Reading antibody mutations against a YugN-like protein

The target is a YugN-like family protein from Paenibacillaceae: MIVENTGLDGLKSDLAYLDESAEKVGFIRWQWEYYRATYDYKIEFNNDDYYLRINTRAVEGKLERPDAVLAIEAVYMGRATFPHGLEYESEIPAQVIKTANSKLTELKELLEA

The starting binder is an antibody Fv: VH: QVQLQESGPGLVKPSETLSLTCTVSGFSVSSDSWHWVRQAPGKGLEWLGVINSKGLYAYNTPFTSRLTISVDTSKNQFSLKLSSVTAADTAVYYCARLPGEDGDHWGQGTLVTVSS VL: EIVLTQSPDFQSVTPKEKVTITCRASQSVLDYLHWYQQKPDQSPKLLIKHASELLSGIPSRFSGSGSGTDFTLTINSLEAEDAATYYCQQSFIPPWTFGQGTKLEIK

Structure prediction before any mutation:
Amino acid sequence: MIVENTGLDGLKSDLAYLDESAEKVGFIRWQWEYYRATYDYKIEFNNDDYYLRINTRAVEGKLERPDAVLAIEAVYMGRATFPHGLEYESEIPAQVIKTANSKLTELKELLEA
Amino acid sequence: QVQLQESGPGLVKPSETLSLTCTVSGFSVSSDSWHWVRQAPGKGLEWLGVINSKGLYAYNTPFTSRLTISVDTSKNQFSLKLSSVTAADTAVYYCARLPGEDGDHWGQGTLVTVSS
Amino acid sequence: EIVLTQSPDFQSVTPKEKVTITCRASQSVLDYLHWYQQKPDQSPKLLIKHASELLSGIPSRFSGSGSGTDFTLTINSLEAEDAATYYCQQSFIPPWTFGQGTKLEIK
């Protein structure tokens, strides 16, 4: 599901600062290309894994440089599928949503400091 | 100037392992992610998987138990192993760098036939 | 996995006509939808990235539109050289997937 009204969409940050902020909250970055990064936060609940996922796109420079500027494009979550997929047919448990919103608030406060 | 070229045997026996290598020139294999795509004769494109030099990978669901993709940074190459092949694995295999700011890059493709 | 369904599977067209090919995703892919052209015995070639961004060197008669689940590739005033198979591809969530393809032939 897409998570809306987070206040994160469109925020920009240097790659170095975004990585630092995301790591403090507990996100792990992965990337497949020079032009975007995905930040994942894994939430385990009742033998299922859920990911809170943030997609970013480089608007200045490329991800090989710490001074590349990334913009947050989307915040979404789903139940994990192997190895890095999500499915959206399962309802997200209320406790998982609560944890996700707490982590998004923490991240927003760091990026806006 | 980025060029990709597949190499490996064009004929593989059933139940054996299909093994291909993609040689990258004009660009460092360490600096991006790298894909394998195949196309059975007369059929559409089928994405197999992706890897980067930091050990992140993803495989298409039907292949998770048979597929291994690896990177050799010292040779600027990445490779494909598909175990327990059948005739259904007969296809043209492409290595690729898929969409980015600079567009895409594909190898020329290599036909691998699975036959006794 | 996200399934991409193209329409039509095949179309025979007259030069100079407008051609529309659709791609429908089983789930939202935002704008992470790309269009490729493949001519016989050739590797695929990217035409459009992120739904609507035309690649350098691609003729302006090609355009793309859509977001979320519904996407369209348009060829305004078809040329003979545009006879090929066209694929959509999503790169939103692994496994990345291709549509089944749309073959265009010249009448």

Binder residues carry H: for the heavy chain or L: for the light chain, target residues have no prefix, and numbering is sequential along each chain. Every structure and outcome here is computed, not measured.

The site combines strands and loops. On one side, target Trp32 lies against H:Ser33, H:Val50, H:Leu56, H:Ala58 and L:Trp96. On the other, the light chain meets the charged Arg36, Arg57 and Glu73 and the aromatic Tyr76 and Tyr88. Each variant is compared with the reference, the best design so far.

Q: What is the predicted effect of H:S33K on binding?

A: Decline. In CDR-H1, the serine rests against Trp32 and hydrogen bonds to its backbone. The variant cannot be placed reliably on the target, so its contacts are unknown, but lysine is plausibly too long for this spot.

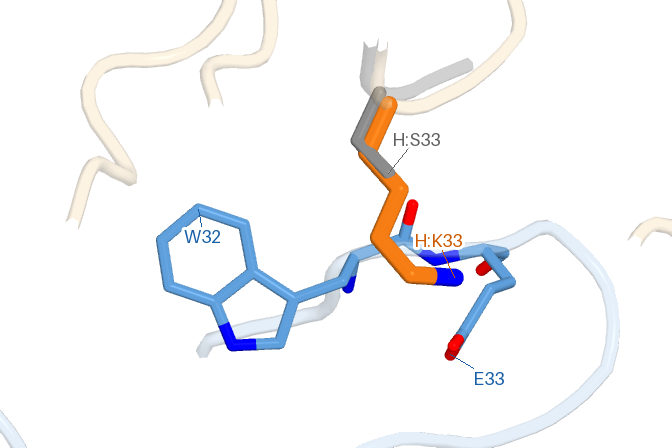
H:S33K is shown near Trp32 and Glu33 with the variant laid onto the reference pose, the old side chain gray, the new one orange and target residues blue. Only one of the repeated predictions is pictured each time, with dashes for its possible hydrogen bonds; only those that persist from model to model count as bonds in the text.

Q: Do H:L56Q, L:Q27V and L:H50I leave predicted binding better or worse than the reference?

A: Neither; it looks about equal. H:Gln56 in CDR-H2 keeps the contact with Trp30 but gives up Trp32. L:Val27 in CDR-L1 loses a faint touch on Tyr88, while L:Ile50 in CDR-L2 sits more closely against Arg57. These changes may cancel or may each matter little, and none is kept.

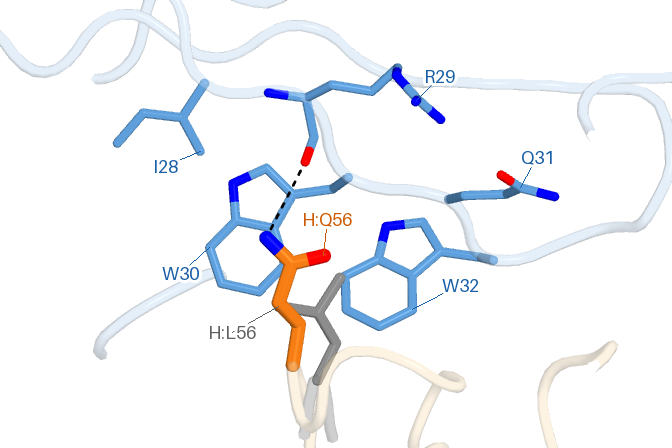
H:L56Q is shown beside the target stretch from Ile28 to Trp32.

Q: Would H:L56Q, H:Y57T and L:S91N strengthen the binder's grip?

A: Yes, predicted binding strengthens, and all three enter the reference. H:Gln56 only grazes Trp30, and H:Thr57 brushes Pro83 and His84 without the tyrosine's reach to Trp32 and Phe82. L:Asn91 in CDR-L3 keeps the backbone hydrogen bond to Arg36. Nearby, Asn55 gains a hydrogen bond from L:Tyr32 and packing from L:Phe92, while H:Ala58 leaves Trp32. A better seated light chain could explain the gain, but this variant singles out no mutation.

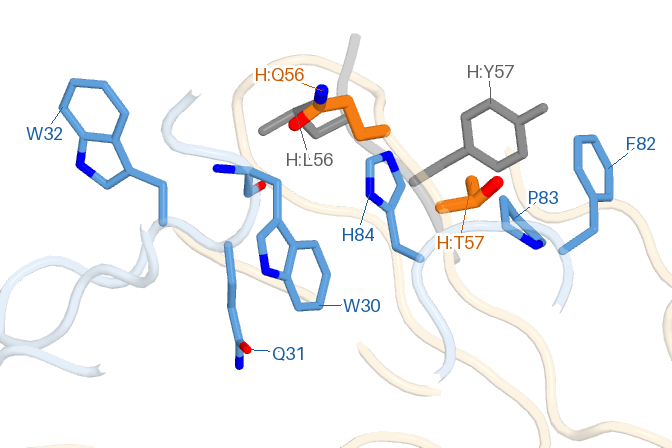
H:L56Q and H:Y57T are shown with Trp30, Trp32, Phe82, Pro83 and His84.

Q: Which word describes the modelled binding consequence of L:F92L, L:I93L and L:P95R?

A: Decline, and a large one. In the reference CDR-L3, L:Phe92 lies against Asn55 and Tyr76, with backbone hydrogen bonds to Arg36 and Tyr76, and L:Ile93 meets Tyr76, Leu86 and Tyr88. L:Pro95 makes no lasting contact but may hold the loop's shape. The variant has no dependable pose, and either altered packing or a disturbed loop could be responsible.

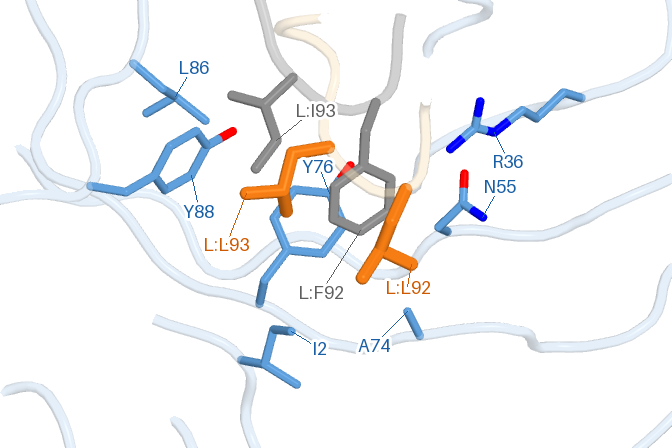
L:F92L and L:I93L are shown with Arg36, Asn55, Tyr76, Leu86 and Tyr88.

Q: Is binding expected to be better or worse with H:S53F?

A: Neither; it is about level. The CDR-H2 serine has no stable partner on the target, whereas phenylalanine reaches Gln31, Tyr34 and Glu64. H:Asn52 also gains a hydrogen bond to the Gln31 backbone. Added contact does not always bring a benefit, and the serine stays.

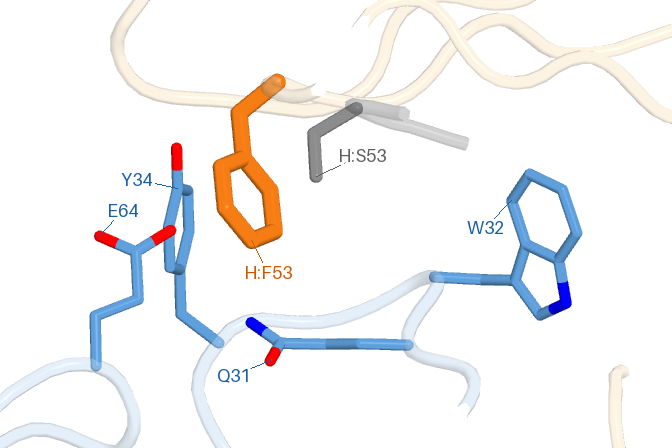
H:S53F is shown with Gln31, Trp32, Tyr34 and Glu64.

Q: Would H:D32N, L:N91S and L:W96F tighten the hold on the target?

A: No, the predicted hold weakens. Locally the changes look helpful: H:Asn32 in CDR-H1 closes on Tyr34, L:Ser91 adds a hydrogen bond to Glu33, and L:Phe96 in CDR-L3 meets Trp32. L:Phe92 does lose Asn55, but the contacts do not clearly explain the decline.

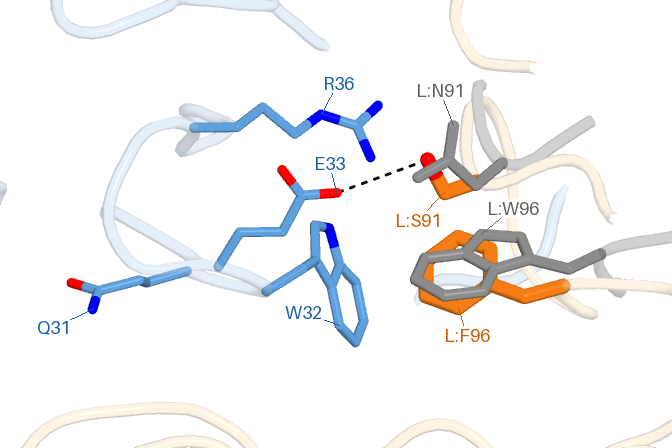
L:N91S and L:W96F are shown with Gln31, Trp32, Glu33 and Arg36.

Q: What does H:D32S do to computed binding?

A: Decline. Aspartate and serine both merely skim Tyr34. Across the interface, L:Tyr32 loses its packing with Arg57 and L:Phe92 with Asn55, so the aspartate may matter indirectly, through its charge or the shape it gives CDR-H1.

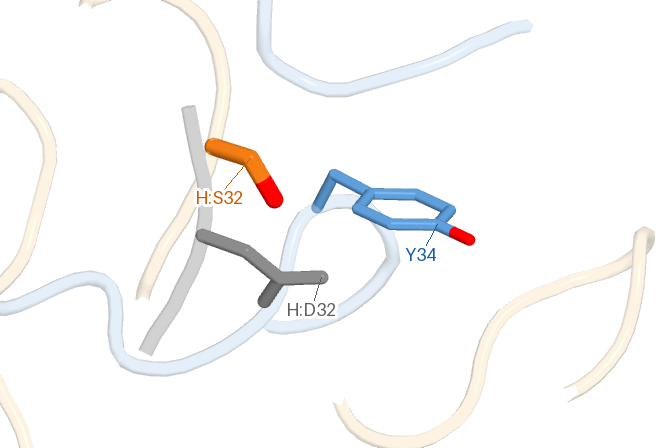
H:D32S is shown beside Tyr34.

Q: Does H:Y59M make for better or worse predicted binding?

A: Worse. Either side chain at this CDR-H2 position makes only glancing contact with Pro83. L:Phe92 again loses Asn55, though H:Asn52 and H:Ala58 gain contacts, so the interface offers no clear cause. The tyrosine ring may support the antibody's own structure.

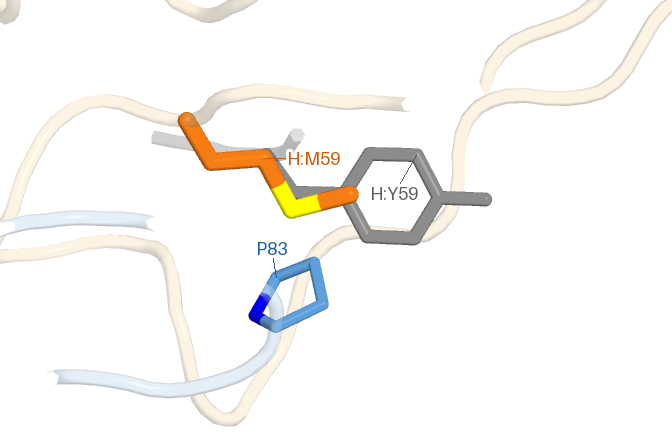
H:Y59M is shown beside Pro83.

Q: Would H:S53N, L:L55M and L:W96F give a firmer grip?

A: No, predicted binding stays roughly where it is, and the reference stands. Neither H:53 nor L:55, in CDR-L2, engages the target before or after. L:Phe96 trades the tryptophan's faint contact with Glu33 and Arg36 for packing against Trp32. Since it is tolerated here, its companions in the earlier triple, H:D32N and L:N91S, are the likelier causes of that decline.

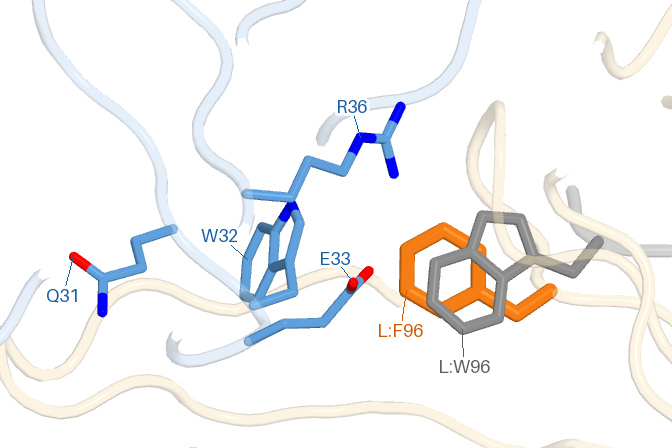
L:W96F is shown with Gln31, Trp32, Glu33 and Arg36.

Q: What verdict sums up the predicted binding effect of L:S28F?

A: Improvement. The CDR-L1 serine hardly reaches Ile2, while phenylalanine settles against it, probably covering a hydrophobic side chain that serine cannot. L:Ile93 also exchanges Tyr76 and Tyr88 for Gly85. L:Phe92 loses Asn55 here too, so that loss need not mean a decline. L:S28F joins the reference.

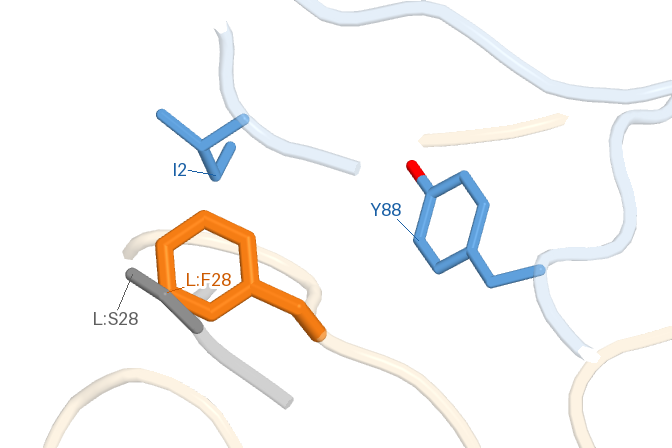
L:S28F is shown with Ile2 and Tyr88.

Q: On its own, does H:D32N leave modelled binding better or worse?

A: Worse. In this reference the aspartate rests against Tyr34, and asparagine keeps only a light touch. H:Glu101 also moves its packing from Tyr35 to Lys62. Asparagine is nearly the same shape as aspartate but is neutral, like serine, which suggests that the negative charge matters.

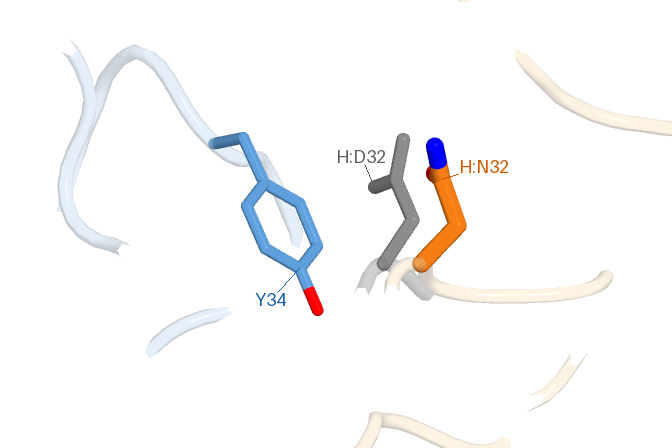
H:D32N is shown beside Tyr34.

Q: Would L:Y32F strengthen binding?

A: No, it weakens the predicted grip. The CDR-L1 ring still lies against Arg36 and Asn55, but the hydrogen bonds to Asn55, Arg57 and Glu73 disappear. Only the hydroxyl is removed, so this polar patch appears to need a hydrogen bonding partner as well as a ring.

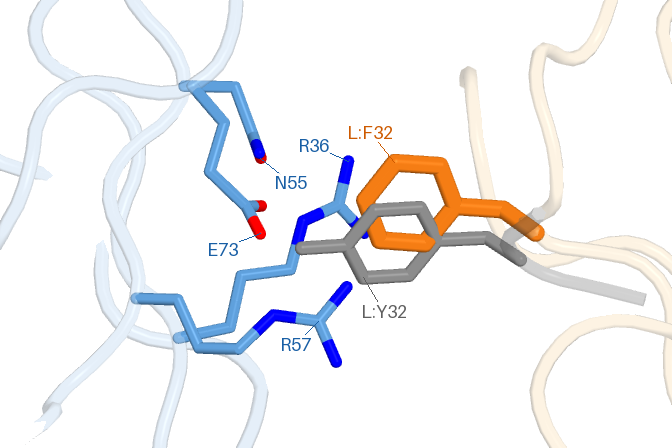
L:Y32F is shown with Arg36, Asn55, Arg57 and Glu73.

Q: What is the expected consequence of H:P99M for binding?

A: Improvement. The CDR-H3 proline only brushes Tyr35. Methionine lies against Glu33 and forms a backbone-to-backbone hydrogen bond with Tyr34. Proline restricts the backbone and has no amide hydrogen, so replacing it may free the loop to pair with the target. H:Glu101 and L:His50 lose Tyr35, but salt bridges appear from H:Glu101 to Lys62 and from L:Glu53 to Arg57. The mutation is carried forward.

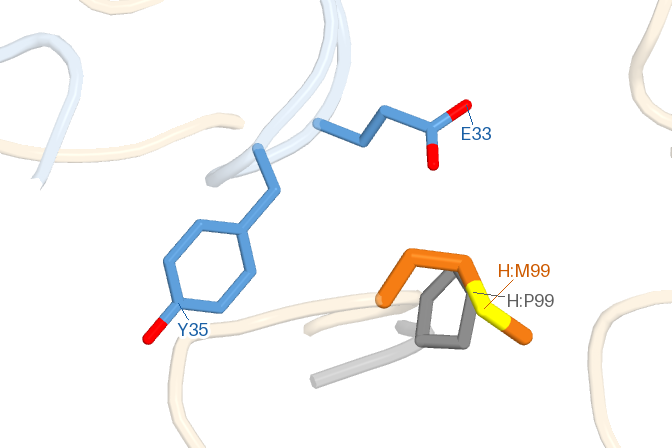
H:P99M is shown with Glu33 and Tyr35.

Q: Is predicted binding better or worse with H:Q56M, H:T57G and H:G100D?

A: Worse. H:Met56 gives up packing with Trp30 for a slight touch on Trp32, H:Gly57 no longer reaches His84, and H:Asp100 in CDR-H3 loses the glycine's faint contact with Tyr34 and Tyr35. The binder shifts on the target, parting H:Met99 from Glu33 and Tyr34 and breaking the hydrogen bond from L:Tyr32 to Asn55. That shift may be the cause, though it cannot be assigned to one mutation.

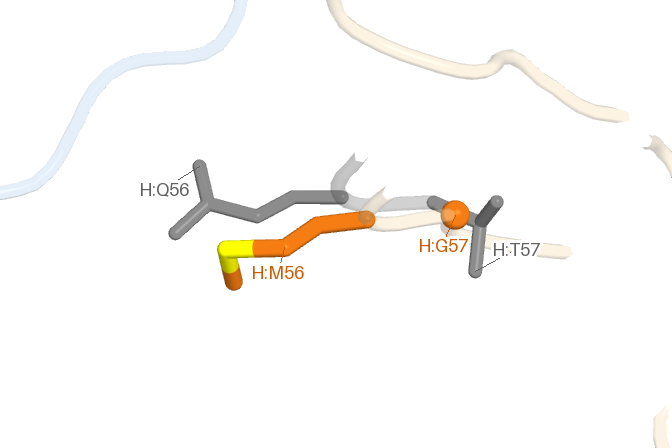
H:Q56M and H:T57G are shown with the old binder laid onto the new pose and no target residue close enough to draw.

Q: Would H:Q56L improve the hold on the target?

A: No, the computed hold weakens. Glutamine lies against Trp30, whereas leucine only grazes Trp32 and His84, and the salt bridge from L:Glu53 to Arg57 is lost. Glutamine seems to fit better in this setting, although H:L56Q brings no net gain when combined with L:Q27V and L:H50I in the starting design.

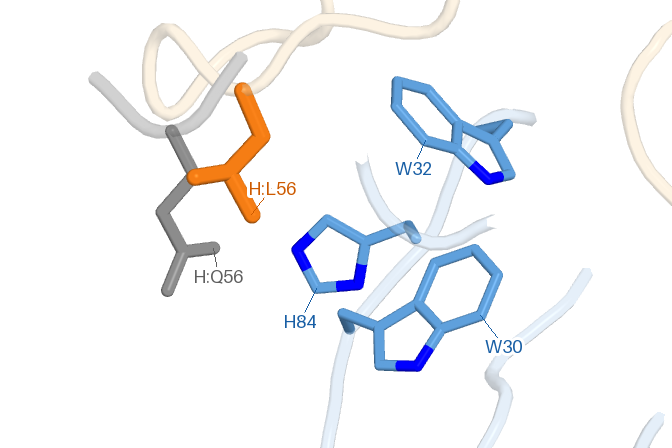
H:Q56L is shown with Trp30, Trp32 and His84.

The best design overall carries H:L56Q, H:Y57T, H:P99M, L:S28F and L:S91N. Its interface is modelled with confidence, and it is predicted to bind far better than the start.

Its sequence is: VH: QVQLQESGPGLVKPSETLSLTCTVSGFSVSSDSWHWVRQAPGKGLEWLGVINSKGQTAYNTPFTSRLTISVDTSKNQFSLKLSSVTAADTAVYYCARLMGEDGDHWGQGTLVTVSS VL: EIVLTQSPDFQSVTPKEKVTITCRASQFVLDYLHWYQQKPDQSPKLLIKHASELLSGIPSRFSGSGSGTDFTLTINSLEAEDAATYYCQQNFIPPWTFGQGTKLEIK

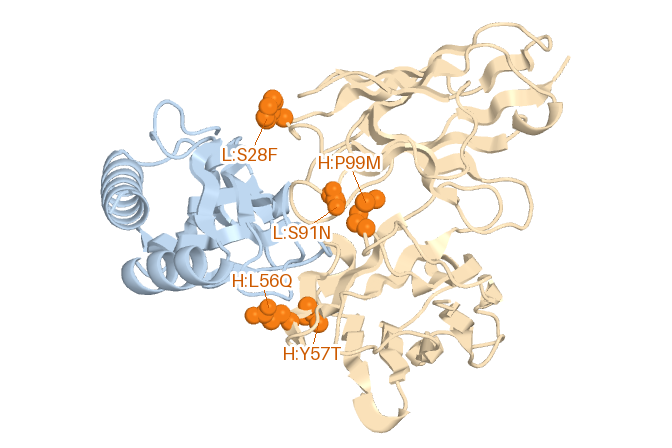
The final complex is shown with the target pale blue, the binder pale orange and the side chains that differ from the start as orange spheres.

What does this target want from a binder? Along its Trp30 to Tyr34 stretch, the predictions favor a small residue at H:33, which surrounds Trp32 together with H:Val50, H:Asn52, H:Ala58 and an aromatic ring at L:96. They prefer glutamine at H:56 against Trp30, aspartate at H:32, and methionine over proline at H:99, where the backbone pairs with Tyr34.

At the polar patch, they favor tyrosine at L:32 for its bonds to Asn55, Arg57 and Glu73. The best model also holds Arg36 through the CDR-L3 backbone and meets positive charges with acids: L:Asp31 and L:Glu53 for Arg57, and H:Glu101 for Lys62. Hydrophobic side chains suit the neighbouring surface, with L:Phe28 on Ile2 and L:Phe92 and L:Ile93 around Tyr76.

The predictions argue against lysine at H:33, neutral replacements for H:Asp32, methionine at H:59 and loss of the L:Tyr32 hydroxyl. They also disfavor the combined changes at L:92, L:93 and L:95, and those at H:56, H:57 and H:100.